Target, a DUF402 domain-containing protein from Actinomycetes: MTFWIPGTEILWCYGDPGSDWVTPMRVVRDDPEALVAWLPMGTPVRKLVRGDGQELRAVMAERFTAPRRQVLGTWTGSSVLRIYRPGEGWSSWAFFDGVSGQFEGWYLNVEEPHRRGPRETRSRDQVVDLWVEPTGEIVRKDVDELELAVAQGRYTQQQADELMITLAAAERAVLAGGSPFDQGWEAFAPDPSWPTPTLP

Starting design, a 65-residue minibinder: MRKLSIEELFRVFRELMSEARRSGIDDLREVFEEFRKFMPDLSYEEQYRKFKVLLSIFNFFEDLR

Co-folded model of the target and the binder:
Amino acid sequence: MTFWIPGTEILWCYGDPGSDWVTPMRVVRDDPEALVAWLPMGTPVRKLVRGDGQELRAVMAERFTAPRRQVLGTWTGSSVLRIYRPGEGWSSWAFFDGVSGQFEGWYLNVEEPHRRGPRETRSRDQVVDLWVEPTGEIVRKDVDELELAVAQGRYTQQQADELMITLAAAERAVLAGGSPFDQGWEAFAPDPSWPTPTLP
Amino acid sequence: MRKLSIEELFRVFRELMSEARRSGIDDLREVFEEFRKFMPDLSYEEQYRKFKVLLSIFNFFEDLR
Repeated sequence: MTFWIPGTEILWCYGDPGSDWVTPMRVVRDDPEALVAWLPMGTPVRKLVRGDGQELRAVMAERFTAPRRQVLGTWTGSSVLRIYRPGEGWSSWAFFDGVSGQFEGWYLNVEEPHRRGPRETRSRDQVVDLWVEPTGEIVRKDVDELELAVAQGRYTQQQADELMITLAAAERAVLAGGSPFDQGWEAFAPDPSWPTPTLP
Repeated sequence: MRKLSIEELFRVFRELMSEARRSGIDDLREVFEEFRKFMPDLSYEEQYRKFKVLLSIFNFFEDLR
């Protein structure tokens, strides 16, 4: 596998081509241990909405069954450093205030193993996630939506149980305090010469 | 008047956003003003930063599926 050099622009994708959430990102580091990429505030993104144009949670009874389509959006409010370590069932996202650059916490996104193309990395979101305060307090997010996903046929109960095992593993990794949480990413600042990434 | 945990803040945020959606509120300043009352120990600037982070988390991740 060929690693991207710092400053390379890639697509970080969730879902299948043509129906995916796509964020262009700037590679910070890419090696056997981790892919680290930067998503600054203001970046144009391709996101998913319901076929009727409403956000995906507008009708919870159809949360996992409604047809979806892609629209253009803008990443706002925050800038994010996304970190994927091969072999983990999640990526870790460091959130920074988009104006001040102040570190606001970690988000651990439970997701499929990544597959790579020449200028892309691809995964699929698996509903449940963790939020971690700068103080270390952990919140499990969207467990109720996983139950809904089973009720609506997105997952079998066995699949949902496996995702909860992955979520527990992510929580243990946070509590252990190892990589990437002990590498100083909370103080990250992008190279000022890097332009905002663009969608192709 | 007790200080809410971050989990309780997430729940309150979700409830306020759901109510705003049902009420057709387009200006999130009203939502922020209600939300900030749950963080009385933080400065206005700190409350606003917390609101923006939560908004980013819930708005962006609503689009991931």

The site combines aromatic residues on the target's strands, including Trp21, Trp75, Tyr107 and Trp131, with charged residues such as Asp97 and Glu104. The binder meets it with helices 1 and 3 and its tail. All structures and binding outcomes here are computed, not measured. Each step mutates the current lead, the best binder so far.

## Step 1

Q: Binder Ile6 touches target Glu133 and Val139, while binder Arg49 pairs with target Glu104. Is Ile6Leu/Arg49Val a downgrade?

A: Yes, a predicted downgrade. No reliable pose emerges, though losing arginine's charge may contribute.

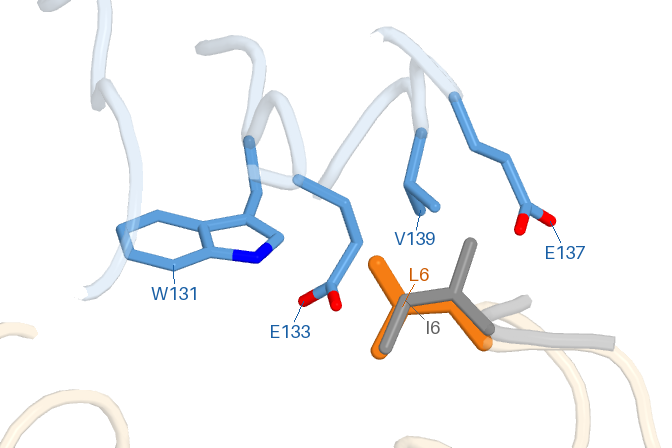
Ile6Leu, old side chain gray and new orange, with target Trp131, Glu133, Glu137 and Val139 in blue. These views use one predicted model apiece and draw its polar contacts as dashes; the text counts only contacts that most of the models share.

## Step 2

Q: Binder Arg14 and Asp63 form salt bridges with target Asp142 and Lys47, respectively. How does Arg14Asp/Asp63Gly look?

A: Promising: predicted binding improves, making this the current lead. Both bridges disappear, but helix 3 gains contact with target Gly77 and Phe95. A more flexible tail may help the binder settle, though neither mutation is tested alone.

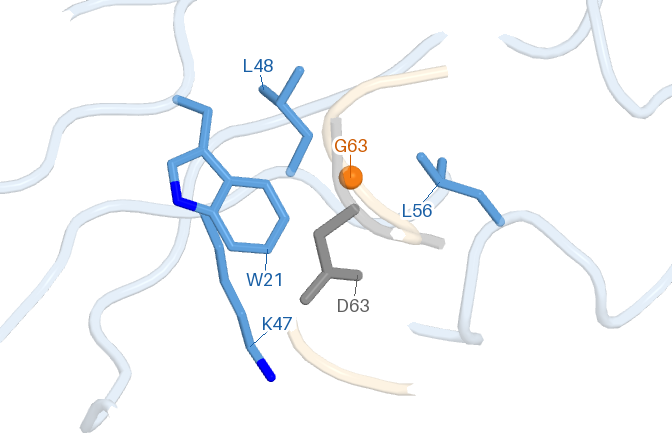
Asp63Gly with target Trp21, Lys47, Leu48 and Leu56.

## Step 3

Q: Binder Glu7, Phe10 and Phe60 touch target Val139, Trp131 and Trp21, respectively. Should Glu7Gly/Phe10Tyr/Phe60Val leave binding intact?

A: No, predicted binding is far worse. The tyrosine hydrogen-bonds to target Trp131 and Glu133, but the glycine offers little contact and the valine leaves target Trp21 for other aromatics. Binder Arg49 also loses its salt bridge, possibly adding to the cost.

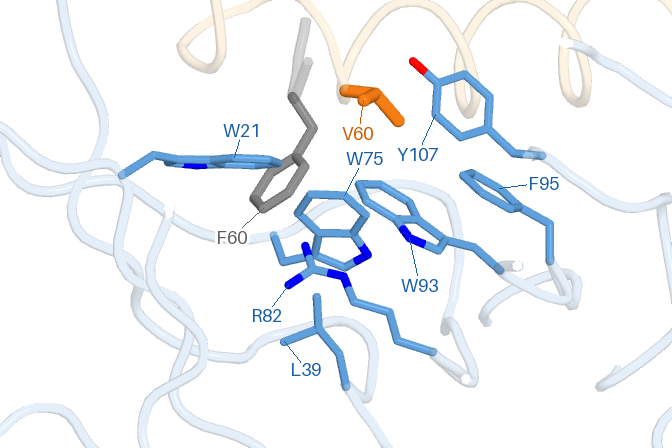
Phe60Val with target Trp21, Trp75, Trp93, Phe95 and Tyr107.

## Step 4

Q: Binder Phe10 rests against target Trp131 and Lys141, and binder Leu64 against target Tyr14, Trp21 and Asp125. What is the expected effect of Phe10Tyr/Leu64Ile?

A: Binding is expected to diminish greatly. The isoleucine keeps those neighbours, while the tyrosine gains hydrogen bonds but leaves target Lys141. Those bonds may not repay the cost of taking a hydroxyl out of water.

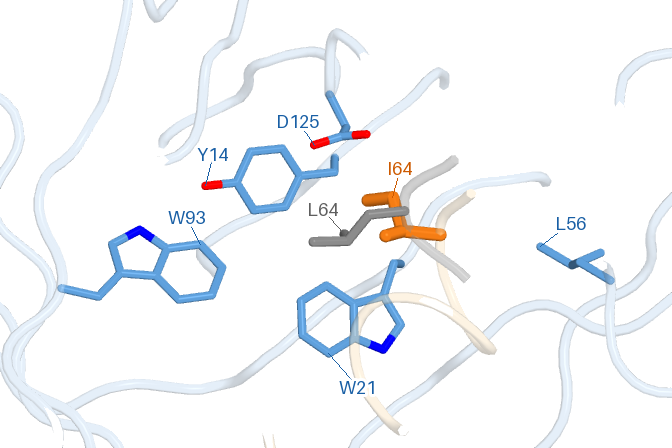
Leu64Ile with target Tyr14, Trp21 and Asp125.

## Step 5

Q: Binder Ile6 and Phe10 flank target Trp131, and binder Leu64 meets target Trp21. Does Ile6Arg/Phe10Val/Leu64Ile make a better or worse binder?

A: A far worse one in prediction, with no dependable pose. Adding charge and removing a ring plausibly disrupts helix 1's hydrophobic face.

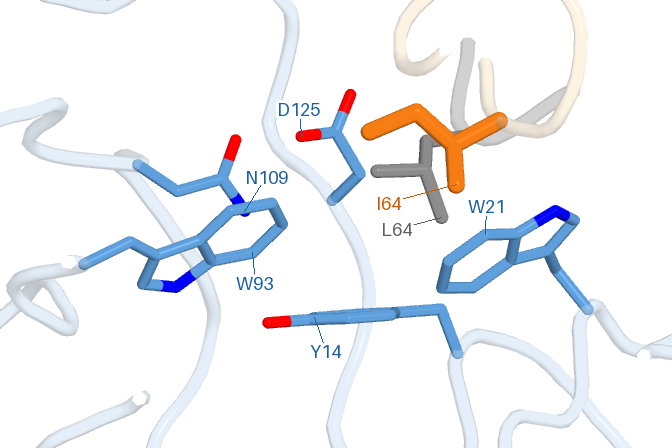
Leu64Ile with target Tyr14, Trp21, Trp93 and Asn109.

## Step 6

Q: On helix 3, binder Arg49 and Lys50 pair with target Glu104 and Glu133, respectively. Is Arg49Met/Lys50His neutral for binding?

A: No, it is predicted to be strongly detrimental. The pose is uncertain, but removing positive charge beside these acids is a likely cause.

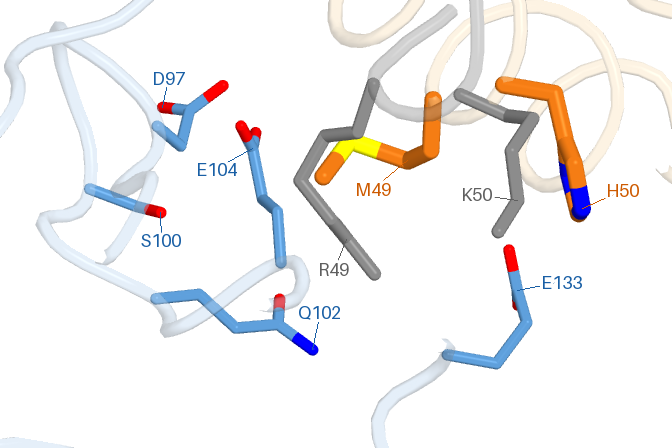
Arg49Met/Lys50His with target Asp97, Gln102, Glu104 and Glu133.

## Step 7

Q: Binder Val53 touches target Phe95, Glu104 and Trp131; binder Phe60 touches target Trp21 and Trp75. Is Val53Ala/Phe60Tyr a downgrade from the current lead?

A: Yes, a large predicted downgrade. The tyrosine hydrogen-bonds to target Asn109 and Asp125, but the alanine loses its aromatic neighbours and binder Arg49 its salt bridge. These losses may outweigh the new bonds.

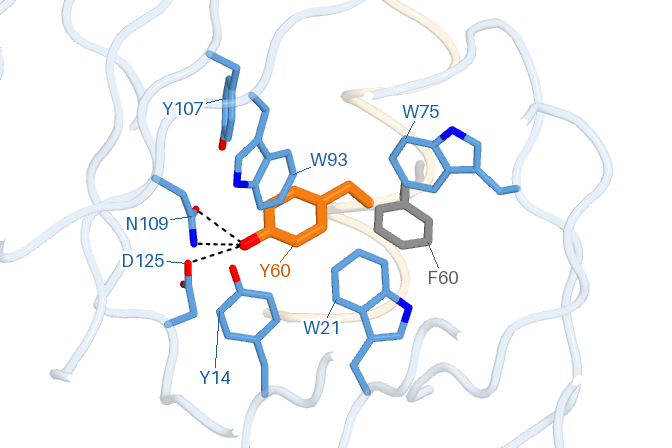
Phe60Tyr with target Trp21, Trp75, Asn109 and Asp125.

## Step 8

Q: Binder Ile57 and Phe60 lie on the target's aromatic patch, while binder Glu62 sits near like-charged target Glu55. How does Ile57Leu/Phe60Ser/Glu62Trp look?

A: Poor: modelled binding deteriorates sharply. The leucine keeps the same partners, the serine loses target Trp21, and the tryptophan only grazes target Leu56. Lost aromatic packing probably outweighs any relief from repulsion.

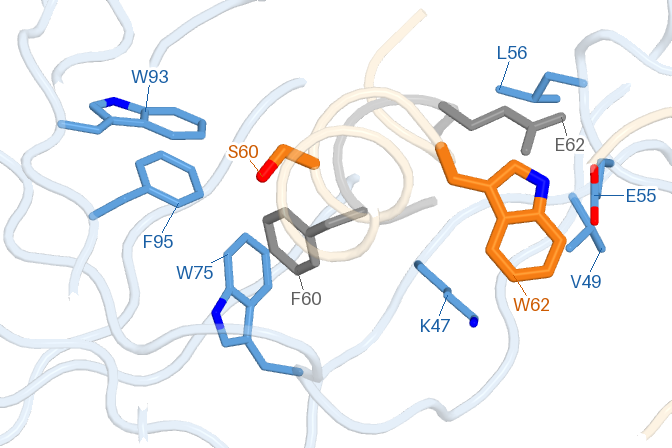
Phe60Ser/Glu62Trp with target Glu55, Leu56, Trp75 and Trp93.

## Step 9

Q: Binder Phe13 and Ser18 on helix 1, and Ser43 in a loop, have no lasting target contacts. Should Phe13His/Ser18Thr/Ser43Thr change binding?

A: Yes, predicted binding improves, and this becomes the current lead. Binder Thr18 merely brushes the target, while binder Phe58 and Phe60 gain contact with target Arg57 and Tyr14, respectively. The mutated residues' own contacts do not explain the gain, which may be indirect.

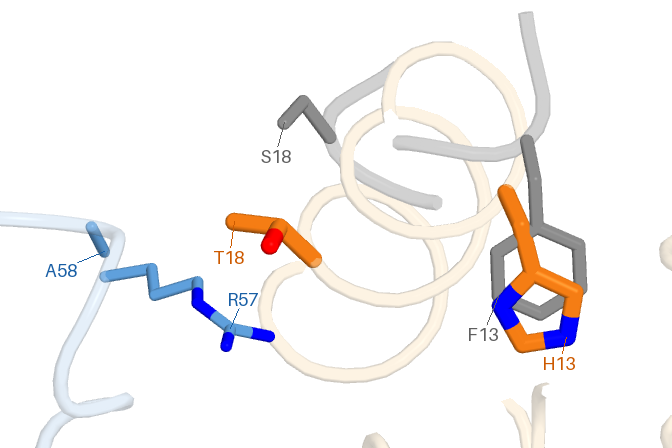
Phe13His/Ser18Thr with target Arg57 and Ala58.

## Step 10

Q: Binder Arg49 meets target Asp97, Gln102 and Glu104; binder Gly63's backbone hydrogen-bonds to target Arg68. What is the expected effect of Arg49Ile/Gly63Ala?

A: Much weaker binding is expected. The isoleucine scarcely reaches the target, and the alanine trades the hydrogen bond for contact with target Trp21 and Lys47. Losing arginine's salt bridge may again matter.

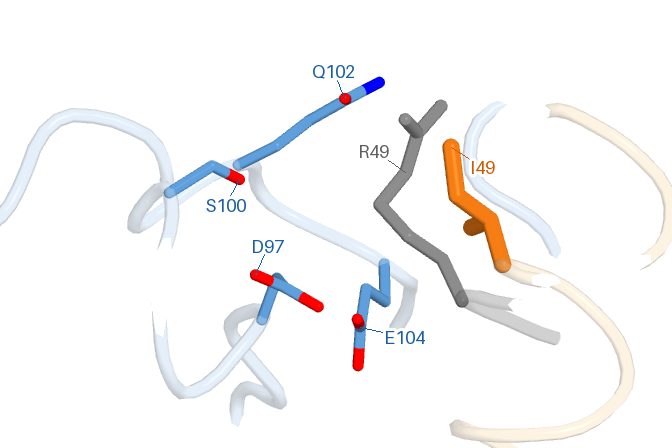
Arg49Ile with target Asp97, Ser100, Gln102 and Glu104.

## Step 11

Q: Binder Arg21 pairs with target Glu55, and binder Arg65 with target Asp125, Asp129 and Asp142. Does Arg21Lys/Arg65Phe make a better or worse binder?

A: A worse one, by prediction. The lysine keeps its bridge, while the phenylalanine lies against target Arg63, Phe64 and Val127. Such packing probably cannot replace the tail's charge pairing.

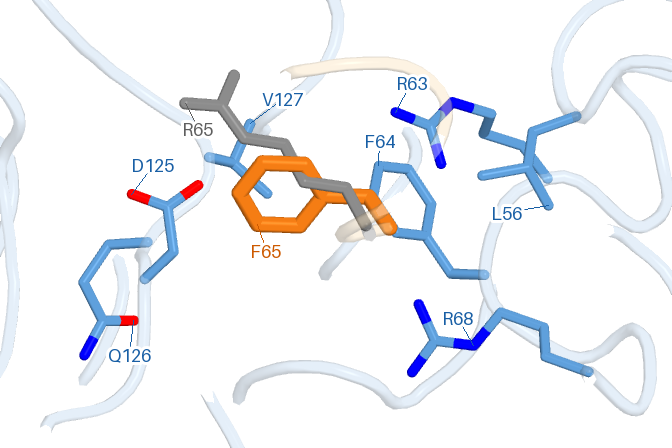
Arg65Phe with target Arg63, Phe64, Asp125 and Val127.

## Step 12

Q: Binder Phe10 and Phe61 contact target Trp131 and Tyr107, respectively; binder Asn59 skims target Trp21 and Thr76. Is Phe10Tyr/Asn59Asp/Phe61Leu neutral?

A: No, it is predicted to be detrimental. The tyrosine makes its hydrogen bonds, but the aspartate has no steady partner and the leucine hardly reaches target Tyr107. Looser packing may be responsible.

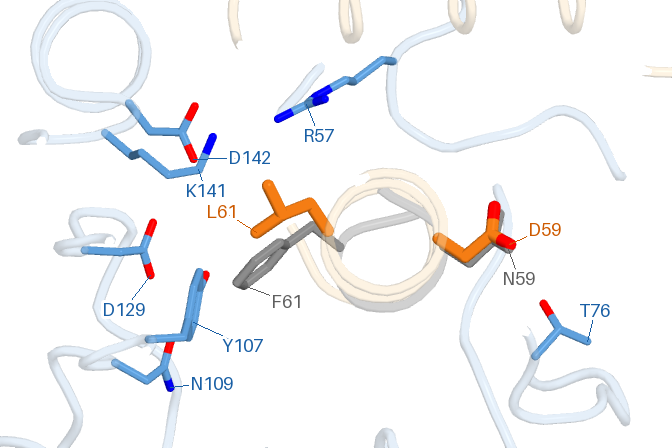
Asn59Asp/Phe61Leu with target Arg57, Thr76 and Tyr107.

## Step 13

Q: Binder Phe10 touches target Trp131 and Lys141, and binder Arg21 bridges to target Glu55. Is Phe10Tyr/Arg21Lys a downgrade?

A: Yes, a large computed downgrade. The lysine loses the bridge this time. The tyrosine again hydrogen-bonds to target Trp131 and Glu133, while binder Ile6 and Arg49 lose packing, suggesting that the hydroxyl shifts the fit.

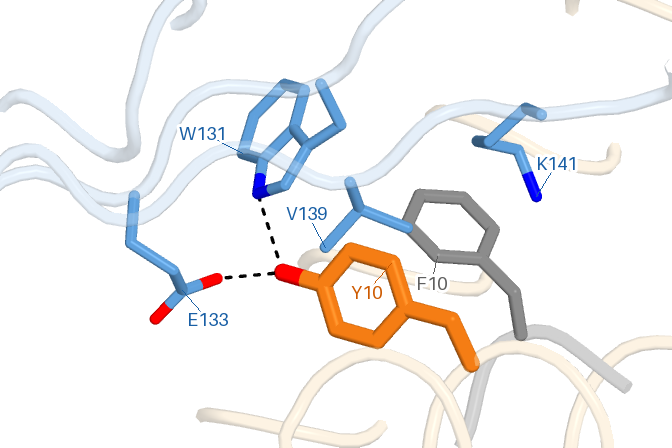
Phe10Tyr with target Trp131, Glu133, Val139 and Lys141.

## Step 14

Q: Binder Phe10 and Phe58 lean on target Trp131 and Arg57, respectively. How does Phe10Gln/Phe58Tyr look?

A: Poor: predicted binding falls steeply. Both new side chains make only glancing contact, and binder Ile6 loses most of its packing. Helix 1 may need the phenylalanine to stay seated.

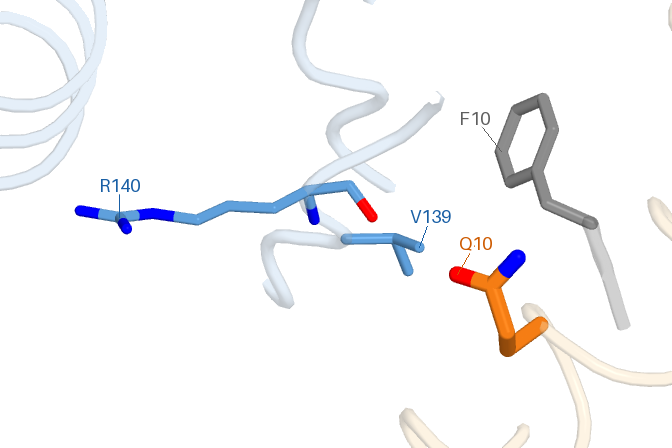
Phe10Gln with target Val139 and Arg140, the old binder overlaid on the new pose.

## Step 15

Q: Binder Asp14 now pairs with target Arg57, binder Arg49 pairs with target Glu104, and binder Leu64 touches target Trp21 and Asp125. Should Asp14Pro/Arg49Lys/Leu64Asp leave binding intact?

A: No, predicted binding is far worse, with no trustworthy pose. Proline may distort helix 1, and the new aspartate may repel target Asp125.

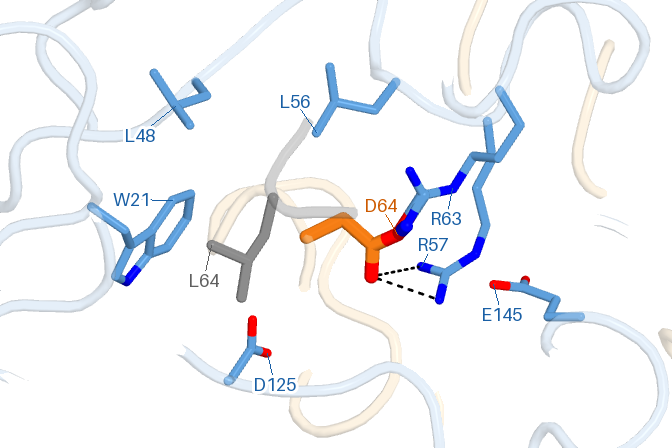
Leu64Asp with target Trp21, Leu56, Arg57 and Asp125.

## Step 16

Q: Binder Phe60 sits among target Tyr14, Trp21, Trp75 and Trp93, and binder Gly63 hydrogen-bonds to target Arg68. What is the expected effect of Phe60Met/Gly63Tyr?

A: Essentially no change in binding is expected, so the current lead stays. The methionine keeps the tryptophan contacts, and the tyrosine lies against target Lys47, Val49 and Glu55. Methionine may be bulky and nonpolar enough to substitute, or the mutations may offset each other.

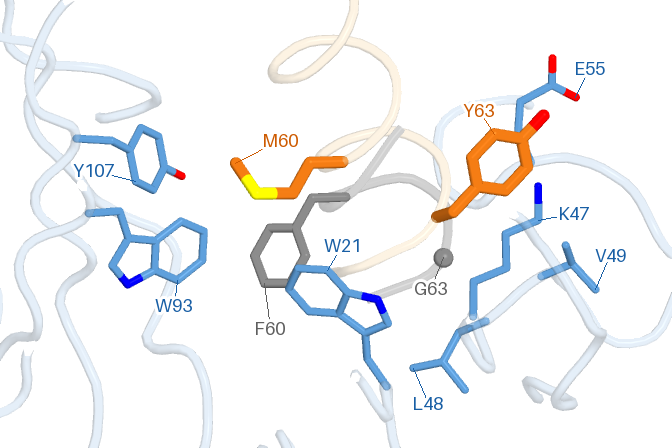
Phe60Met/Gly63Tyr with target Trp21, Lys47, Val49, Glu55 and Trp93.

## What the target wants

The overall best design comes from step 9, carries Phe13His/Arg14Asp/Ser18Thr/Ser43Thr/Asp63Gly, and is predicted to bind far better than the start.

Its sequence: MRKLSIEELFRVHDELMTEARRSGIDDLREVFEEFRKFMPDLTYEEQYRKFKVLLSIFNFFEGLR

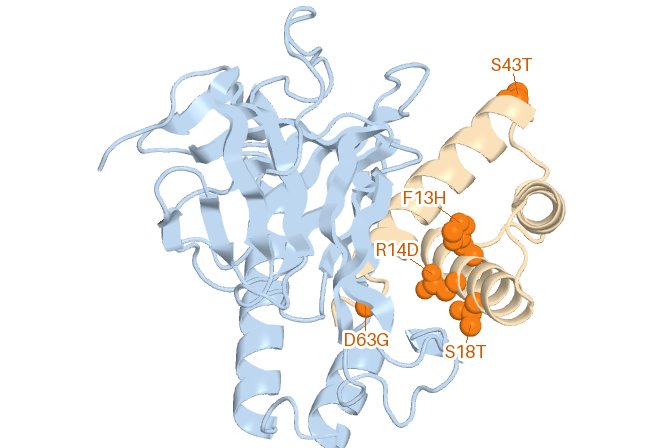
The final complex, target pale blue and binder pale orange, with side chains that differ from the start as orange spheres.

The predictions favor nonpolar side chains over the target's aromatic strands: binder Ile6, Phe10, Val53 and Ile57 around target Trp131, with binder Phe60, Phe61 and Leu64 extending the patch. They also favor positive charges facing the target's acids, notably binder Arg49, Lys50 and Arg65. The gains come from changes outside these positions.

Because mutations always come in groups, lessons about single residues are inferences. Still, every variant replacing binder Phe10 or Arg49 fares worse, even with tyrosine or lysine, respectively. The predictions argue against shrinking the nonpolar side chains, adding polar groups to them for extra hydrogen bonds, or removing those positive charges.